Client: The target is a zinc finger CGNR domain-containing protein from Actinomycetes, with this sequence: MRPSVLTSARRAVAVINAFAGDPAPADLAAILRAHGEPDPVALTAEDVDALRAAAVLLREVFVAPDTDGAAAVLNRLLRERTGPLRLTTHGGATGWHPHLDHDDAPWDDWLIASSCLALAVLVWERGRPPGGSCAASRCGNVYLAQGSGIERRYCSRRCATRERVAAHRRARTAGPRAGRDGDDRLN

The starting minibinder is: MSEEFREALERIAERAVREILAAGVPPEEVAEGYRRARAYVARELRRMYERLRARGELTEEEIERRLTRQAAWLWDYWKNGMIERYRERVARA

A model of the two together, with the target as the first chain:
């Protein structure tokens, strides 16, 4: 797995989860820089609004119920919101690699293009959804699936622990014989 | 184009050069790569400016923001490529 694929996928998740709140332009810029965007990252209010709309679209991949659903969302976005695939070296600065965004793409088009490319590669390489939505009842975050092993259900250890505690409380309130489903450990 | 814009572009290029030198790439190799990268970046930014201006949808300030972002990406690509190629060469030697 190329590191740039994981970087782009993690960036998509970070941007989607940022919009569970109401990030200021500087907060969103800091997230982009933390995920590999070079300084300067200058976002206007209009850029933030456009990125919010892009995050809503990208979130649909993560809330899809299965791999076929995730692929269908990705195919729709690839058809409607990205440019044609092209290869580039950026004038010899890099090796040949694919891009789906136009060279003058605004932030939202760039995010959708780079994220859809990465998520499509993950579906291709793993044969399963690239991620999911957190199972914690009060959490709206998404997460990336692990490459192998036990299926992930929570966006964070904090959410997994919070739900385990809540389930234990419900079992005590409902009586000692109340059943419990097995919880996955997130990791 | 504004003086602030030109200064921003210079800062982006200078940062890329400093980072390549800090990674240990020999100065003469950096100087040669810089000449090529500068020519390429200038050409790409000019092409993008002409395209955006011809569309007539953006102010000069908005165009400068788009060009600044593009410059940051192009210089970052060049910087990372220089460092990666150098490290691969050193690892094989």
């Amino acid at each position: 797995m190329r590191p740039s694929v994981l970087t782009s996928a993690r960036r998509a998740v970070a941007v989607i989860n940022a919009f569970a709140g109401d990030p200021a332009p500087a907060d969103l810029a800091a997230i982009l820089r933390a995920h590999g965007e070079p300084d300067p990252v200058a976002l206007t209010a209009e850029d933030v609004d456009a990125l919010r709309a892009a995050a809503v679209l990208l979130r649909e991949v993560f809330v899809a119920p299965d791999t076929d659903g995730a692929a269908a969302v990705l195919n729709r976005l690839l058809r409607e919101r990205t440019g044609p695939l092209r290869l580039t070296t950026h004038g010899g600065a890099t090796g040949w690699h694919p891009h789906l965004d136009h060279d003058d793409a605004p932030w939202d088009d760039w995010l959708i293009a780079s994220s859809c490319l990465a998520l499509a590669v993950l579906v291709w390489e793993r044969g399963r959804p690239p991620g999911g939505s957190c199972a914690a009842s009060r959490c709206g975050n998404v997460y990336l699936a692990q490459g192998s092993g036990i299926e992930r259900r929570y966006c964070s250890r904090r959410c997994a622990t919070r739900e385990r505690v809540a389930a234990h409380r419900r079992a005590r309130t409902a009586g000692p014989r109340a059943g419990r489903d097995g919880d996955d450990r997130l990791n | 184009m504004s003086e602030e814009f030109r200064e921003a572009l210079e800062r982006i290029a200078e940062r890329a050069v400093r980072e390549i030198l800090a990674a240990g790439v020999p100065p003469e190799e950096v100087a040669e790569g810089y000449r090529r990268a500068r020519a390429y970046v200038a050409r790409e930014l000019r092409r993008m400016y002409e395209r955006l201006r011809a569309r007539g949808e953006l102010t000069e300030e908005e165009i400068e923001r788009r060009l600044t972002r593009q410059a940051a990406w192009l210089w970052d690509y060049w910087k990372n490529g220089m460092i990666e190629r150098y490290r691969e060469r050193v690892a094989r030697a």

Consultant: Every structure and outcome here is a computer prediction, untested by experiment.

Client: The first candidate swaps the binder's Arg65 to Ser and Tyr77 to Phe. What happens?

Consultant: By the model, it is much less likely to bind. In the starting design, Arg65 rests against the target's Thr44, while Tyr77 lies against its His90 and Thr94 and hydrogen bonds to its His99. The candidate has no reliable placement. Serine shortens one side chain and phenylalanine removes the other's hydroxyl, so either could be responsible.

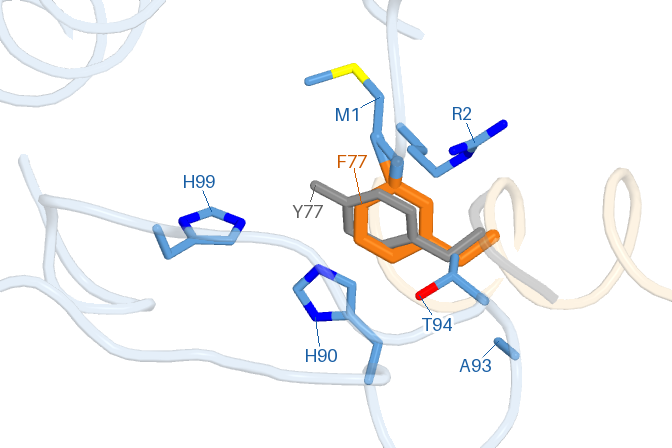
Tyr77 to Phe near the target's His90, Thr94 and His99, with the old side chain gray, the new one orange and target residues blue. In every panel, a dashed line is a polar contact in that particular model; the text follows the consensus of the predictions, so the two can differ.

Client: What about Arg66 to Leu?

Consultant: Binding becomes far less likely in the prediction. Arg66, in the binder's third helix, hydrogen bonds to the backbone of the target's Asp104 and leans on its Pro106. Leucine's side chain cannot make that bond, which may be why no convincing complex emerges.

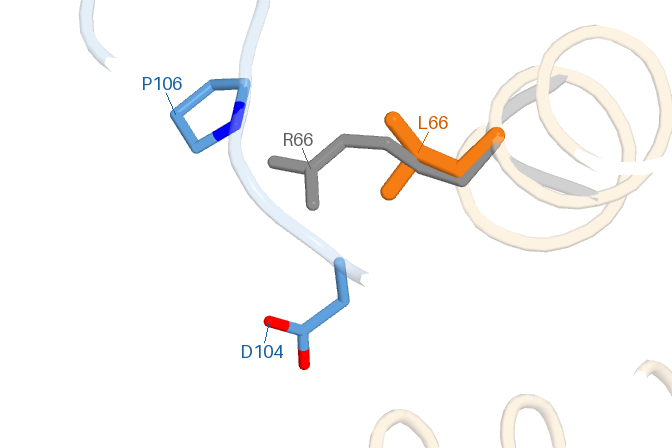
Arg66 to Leu, laid onto the earlier pose, beside the target's Asp104 and Pro106.

Client: And Arg69 to Phe with Trp78 to Met?

Consultant: The model makes this pair much less likely to bind. Arg69 hydrogen bonds to the backbone of the target's Ala105 and packs against its Trp107, whereas Trp78 only grazes its Ala93. The candidate's position is uncertain. A rigid ring may fit poorly where a flexible arginine lay, but losing Trp78 could also disturb the binder's fold.

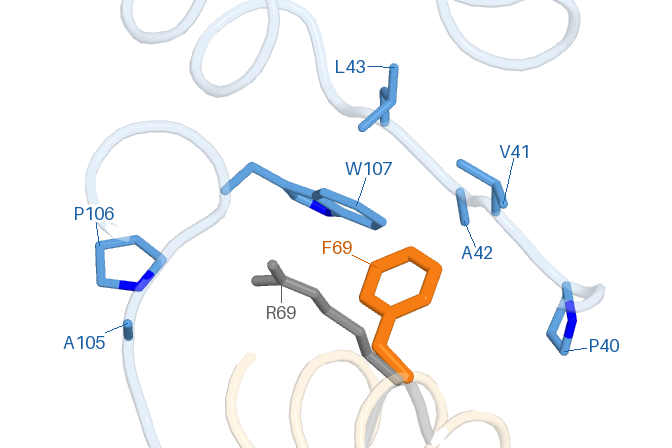
Arg69 to Phe, laid onto the earlier pose, near the target's Ala105, Pro106 and Trp107.

Client: How do Trp73 to Leu and Tyr77 to Thr fare together?

Consultant: This candidate is predicted to be less likely to bind. Trp73 hydrogen bonds to the target's Glu37 and covers its Pro38 and Trp110, but leucine just brushes Pro38. Threonine at binder position 77 keeps the target's His90 and loses Thr94 and His99. Both replacements seem too short, though their effects cannot be separated.

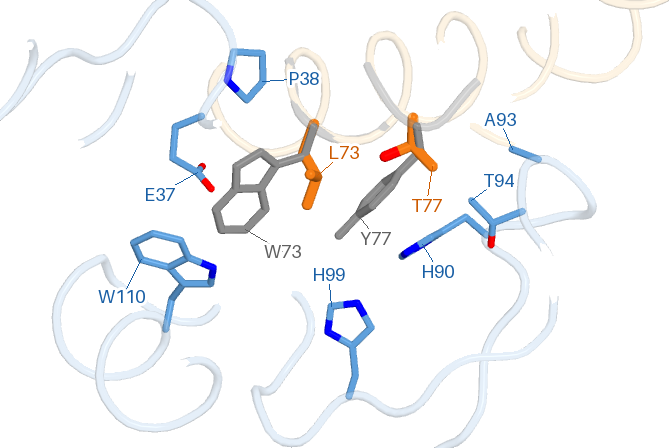
Trp73 to Leu and Tyr77 to Thr, with the target's Glu37, Pro38, His90, Thr94, His99 and Trp110.

Client: What does Leu52 to Ala do?

Consultant: It leaves the binder less likely to bind, by the model. Leu52, in the second helix, lightly touches the target's Asp104, and alanine makes no lasting contact. The binder's Met48 shifts from the target's Asp104 to Asp103, and its Arg69 picks up the target's Trp110. Leucine may help hold the neighbouring side chains in place.

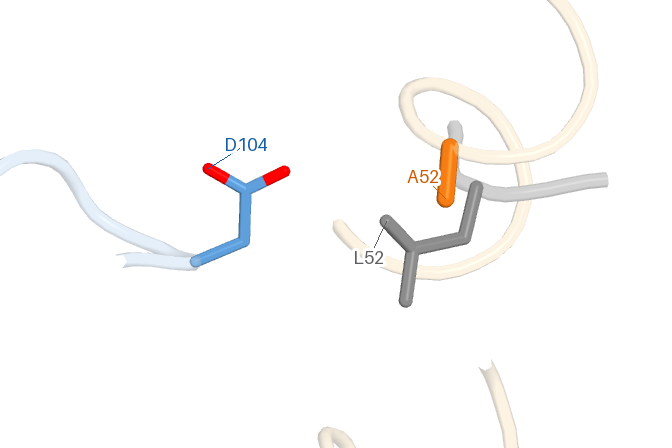
Leu52 to Ala near the target's Asp104.

Client: Next is Ala72 to Lys.

Consultant: The predicted chance of binding drops sharply. Ala72 sits at the edge of contact with the target's Pro38, Asp39 and Pro40, and with lysine the model finds no dependable arrangement. A positive charge near aspartate sounds attractive, but there is probably too little room against this loop.

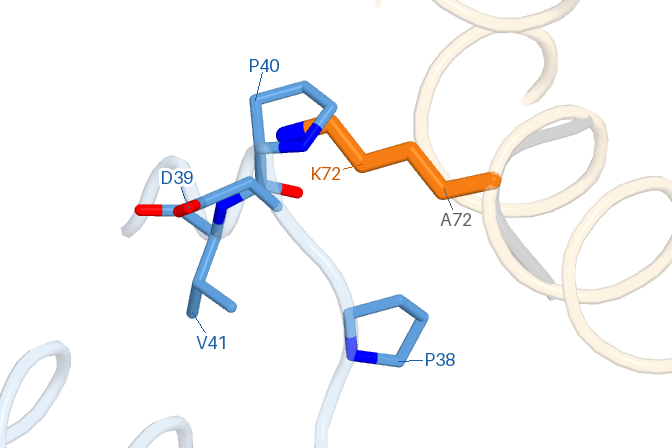
Ala72 to Lys, laid onto the earlier pose, beside the target's Pro38, Asp39 and Pro40.

Client: What about Ala22 to Glu with Trp73 to Arg?

Consultant: The model finds this candidate more likely to bind, and it becomes the working design with both swaps. Binder position 22, in the first helix, has no stable target contact either way. Arg73 keeps tryptophan's packing against the target's Pro38 and Trp110, and replaces the hydrogen bond to its Glu37 with a salt bridge. A long stem with a positive tip plausibly suits this patch, although Glu22 may contribute indirectly.

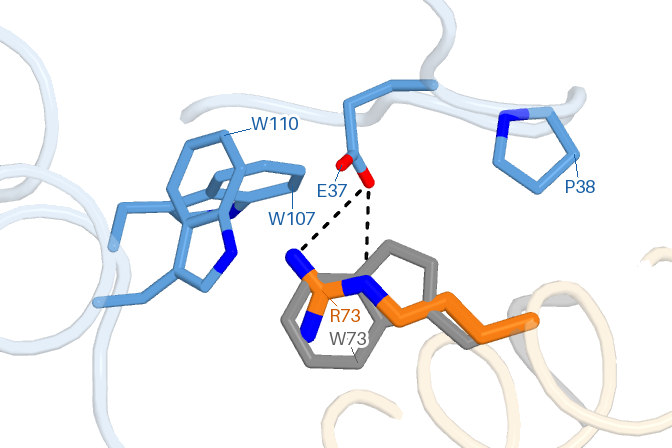
Trp73 to Arg among the target's Glu37, Pro38 and Trp110.

Client: On that working design, how does Arg55 to Glu do?

Consultant: Binding is less likely, by the model. Arg55's salt bridge to the target's Asp104 disappears, and glutamate finds no regular partner. The binder's Leu52 also loses its contact with Asp104, and its Arg66 comes off the target's Pro106. The acidic loop may repel the new negative charge.

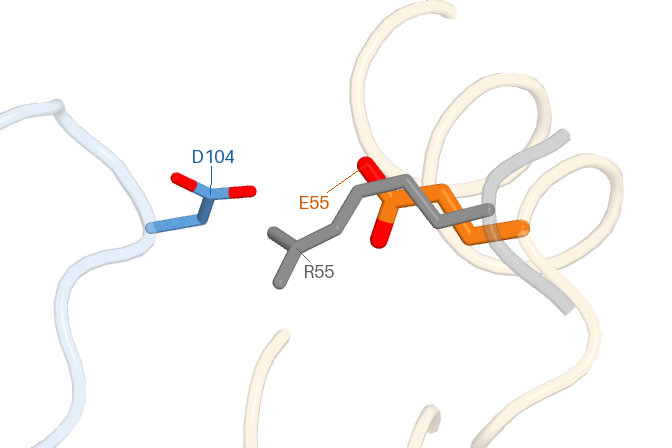
Arg55 to Glu near the target's Asp104.

Client: And Glu62 to Arg with Arg69 to Met?

Consultant: The candidate is predicted to be about as likely to bind, so neither swap is kept. Glu62 had no consistent target contact, while Arg62 forms a salt bridge with the target's Glu46. Met69 still packs against the target's Trp107 but gives up the backbone bond to its Ala105. A gain may offset a loss, or both may matter little.

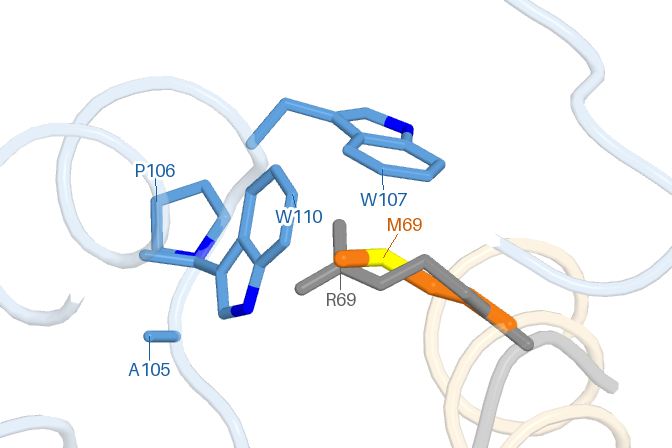
Arg69 to Met beside the target's Ala105 and Trp107.

Client: What happens with Arg73 to Glu?

Consultant: The model rates it far less likely to bind. Arg73 pairs with the target's Glu37 and packs against its Pro38 and Trp110, and the candidate has no trustworthy placement. Putting one acid opposite another probably turns attraction into repulsion.

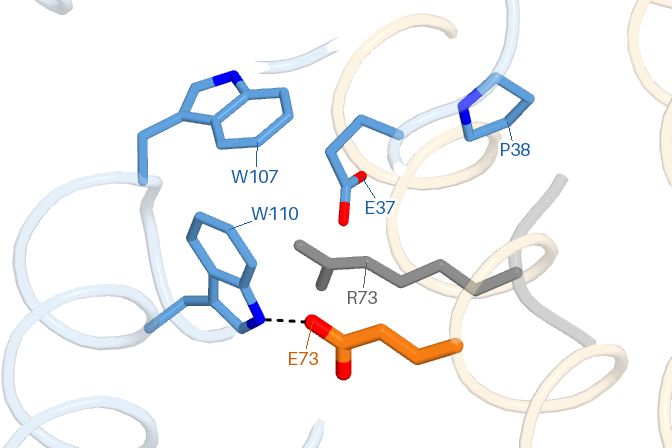
Arg73 to Glu with the target's Glu37, Pro38 and Trp110.

Client: Suppose Arg73 to Glu comes with Leu52 to Phe?

Consultant: That too is much less likely to bind in the prediction. The working design has Leu52 against the target's Asp104 and Arg73 bridging to its Glu37, but this candidate cannot be positioned with confidence. Glu73 alone is enough for such a drop, so we learn only that phenylalanine does not rescue it.

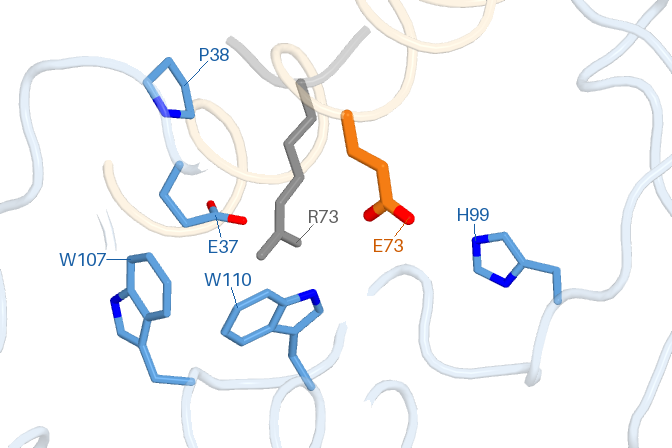
Arg73 to Glu, in the candidate that also carries Leu52 to Phe, near the target's Glu37, Pro38 and Trp110.

Client: How about Gln70 to Arg?

Consultant: This swap makes binding more likely, by the model, and joins the working design. Gln70, in the third helix, scarcely reaches the target's Asp103. Arginine packs against that residue and forms a salt bridge with it. With no other swap involved, the added reach and positive charge are the likely explanation.

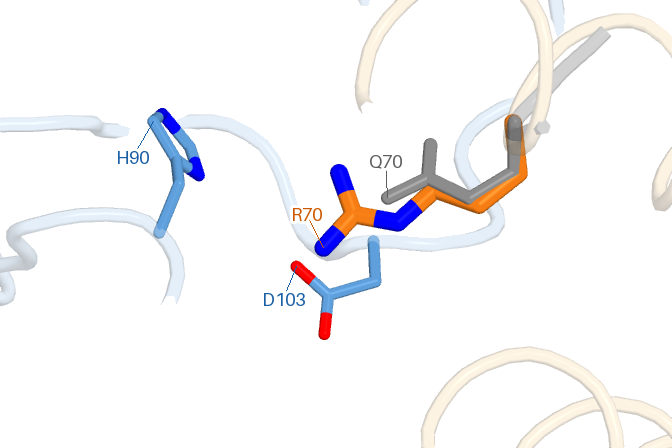
Gln70 to Arg near the target's Asp103 and His90.

Client: What does Arg55 to Asn do?

Consultant: The predicted likelihood of binding is essentially unchanged, and Arg55 stays. In the current working design it no longer holds a steady target contact, and neither does asparagine. So a neutral residue is tolerated here. The earlier cost of glutamate could reflect its negative charge, or a salt bridge that mattered more before Arg70 arrived.

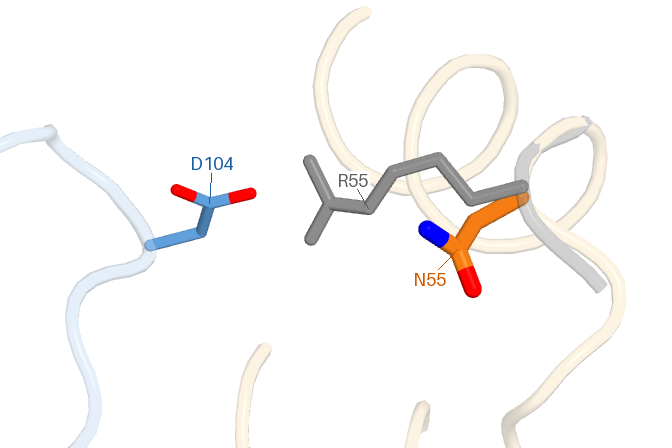
Arg55 to Asn near the target's Asp104.

Client: And Tyr77 to Leu?

Consultant: By the model, the binder is far less likely to bind. Tyr77 lies against the target's His90 and Thr94, while leucine keeps only His90. The binder's Arg85 also loses its hydrogen bond to the backbone of the target's Ala93. Every candidate replacing Tyr77 has fallen back, suggesting that its ring, and perhaps its hydroxyl, suit this spot.

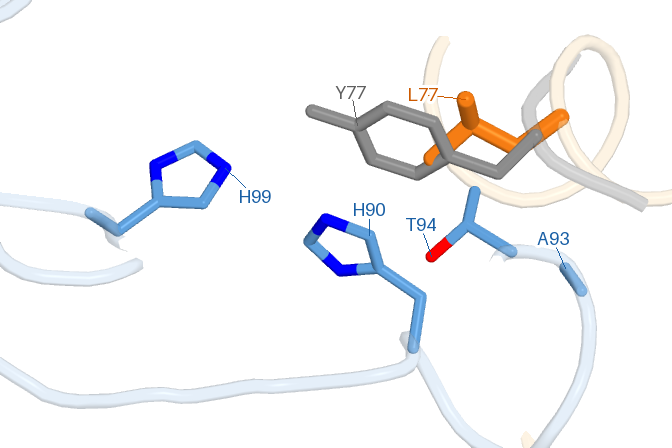
Tyr77 to Leu with the target's His90, Ala93 and Thr94.

Client: What about Arg15 to Ala with Ala37 to Arg?

Consultant: Together they are predicted to make binding more likely, and both enter the working design. Arg15 originally bonded to the backbone of the target's Asp39, but by now has no persistent contact, and alanine has none either. In the binder's second helix, Ala37 made no steady contact, whereas Arg37 reaches the backbone of the target's His90 with a hydrogen bond. That bond is a plausible cause, though neither swap appears alone.

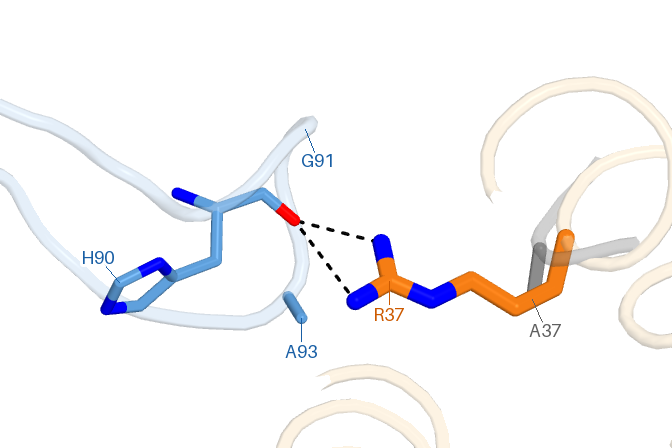
Ala37 to Arg near the target's His90, Gly91 and Ala93.

Client: Which design comes out best overall?

Consultant: That last candidate, which the model places confidently and finds much more likely to bind than the start. It carries Arg15 to Ala, Ala22 to Glu, Ala37 to Arg, Gln70 to Arg and Trp73 to Arg.

Its sequence is: MSEEFREALERIAEAAVREILEAGVPPEEVAEGYRRRRAYVARELRRMYERLRARGELTEEEIERRLTRRAARLWDYWKNGMIERYRERVARA

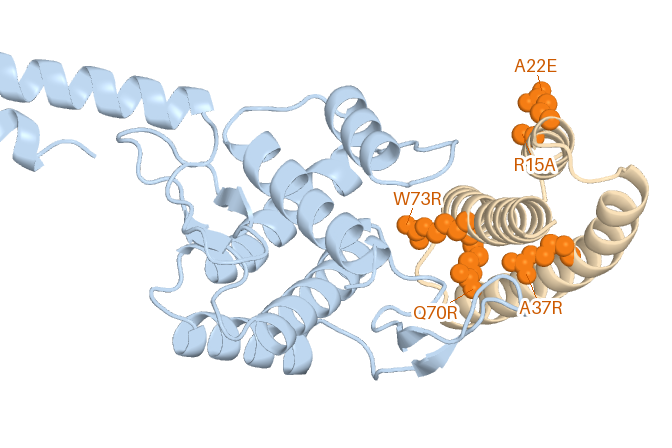
The whole final complex, with the target pale blue, the binder pale orange and side chains that differ from the start as orange spheres.

Client: So what does this target want from a binder?

Consultant: The predictions favor long, positive side chains facing its acidic loops. The binder's Arg73 pairs with the target's Glu37 while packing against Pro38 and Trp110, and the binder's Arg70 and Arg51 pair with the target's Asp103 and Asp104, respectively. They also favor hydrogen bond donors that reach the target's backbone: Arg66 to Asp104, Arg69 to Ala105 and Arg37 to His90. Methionine is tolerated at binder position 69, at least alongside Arg62.

For packing, they favor keeping the binder's Tyr77 against the target's His90 and Thr94, and its Leu52 beside the target's Asp104. On the binder, they argue against acids at positions 55 and 73, leucine at 66 or 77, and alanine at 52. Position 72 seems best kept small, since lysine there is predicted to do badly even with an acid nearby.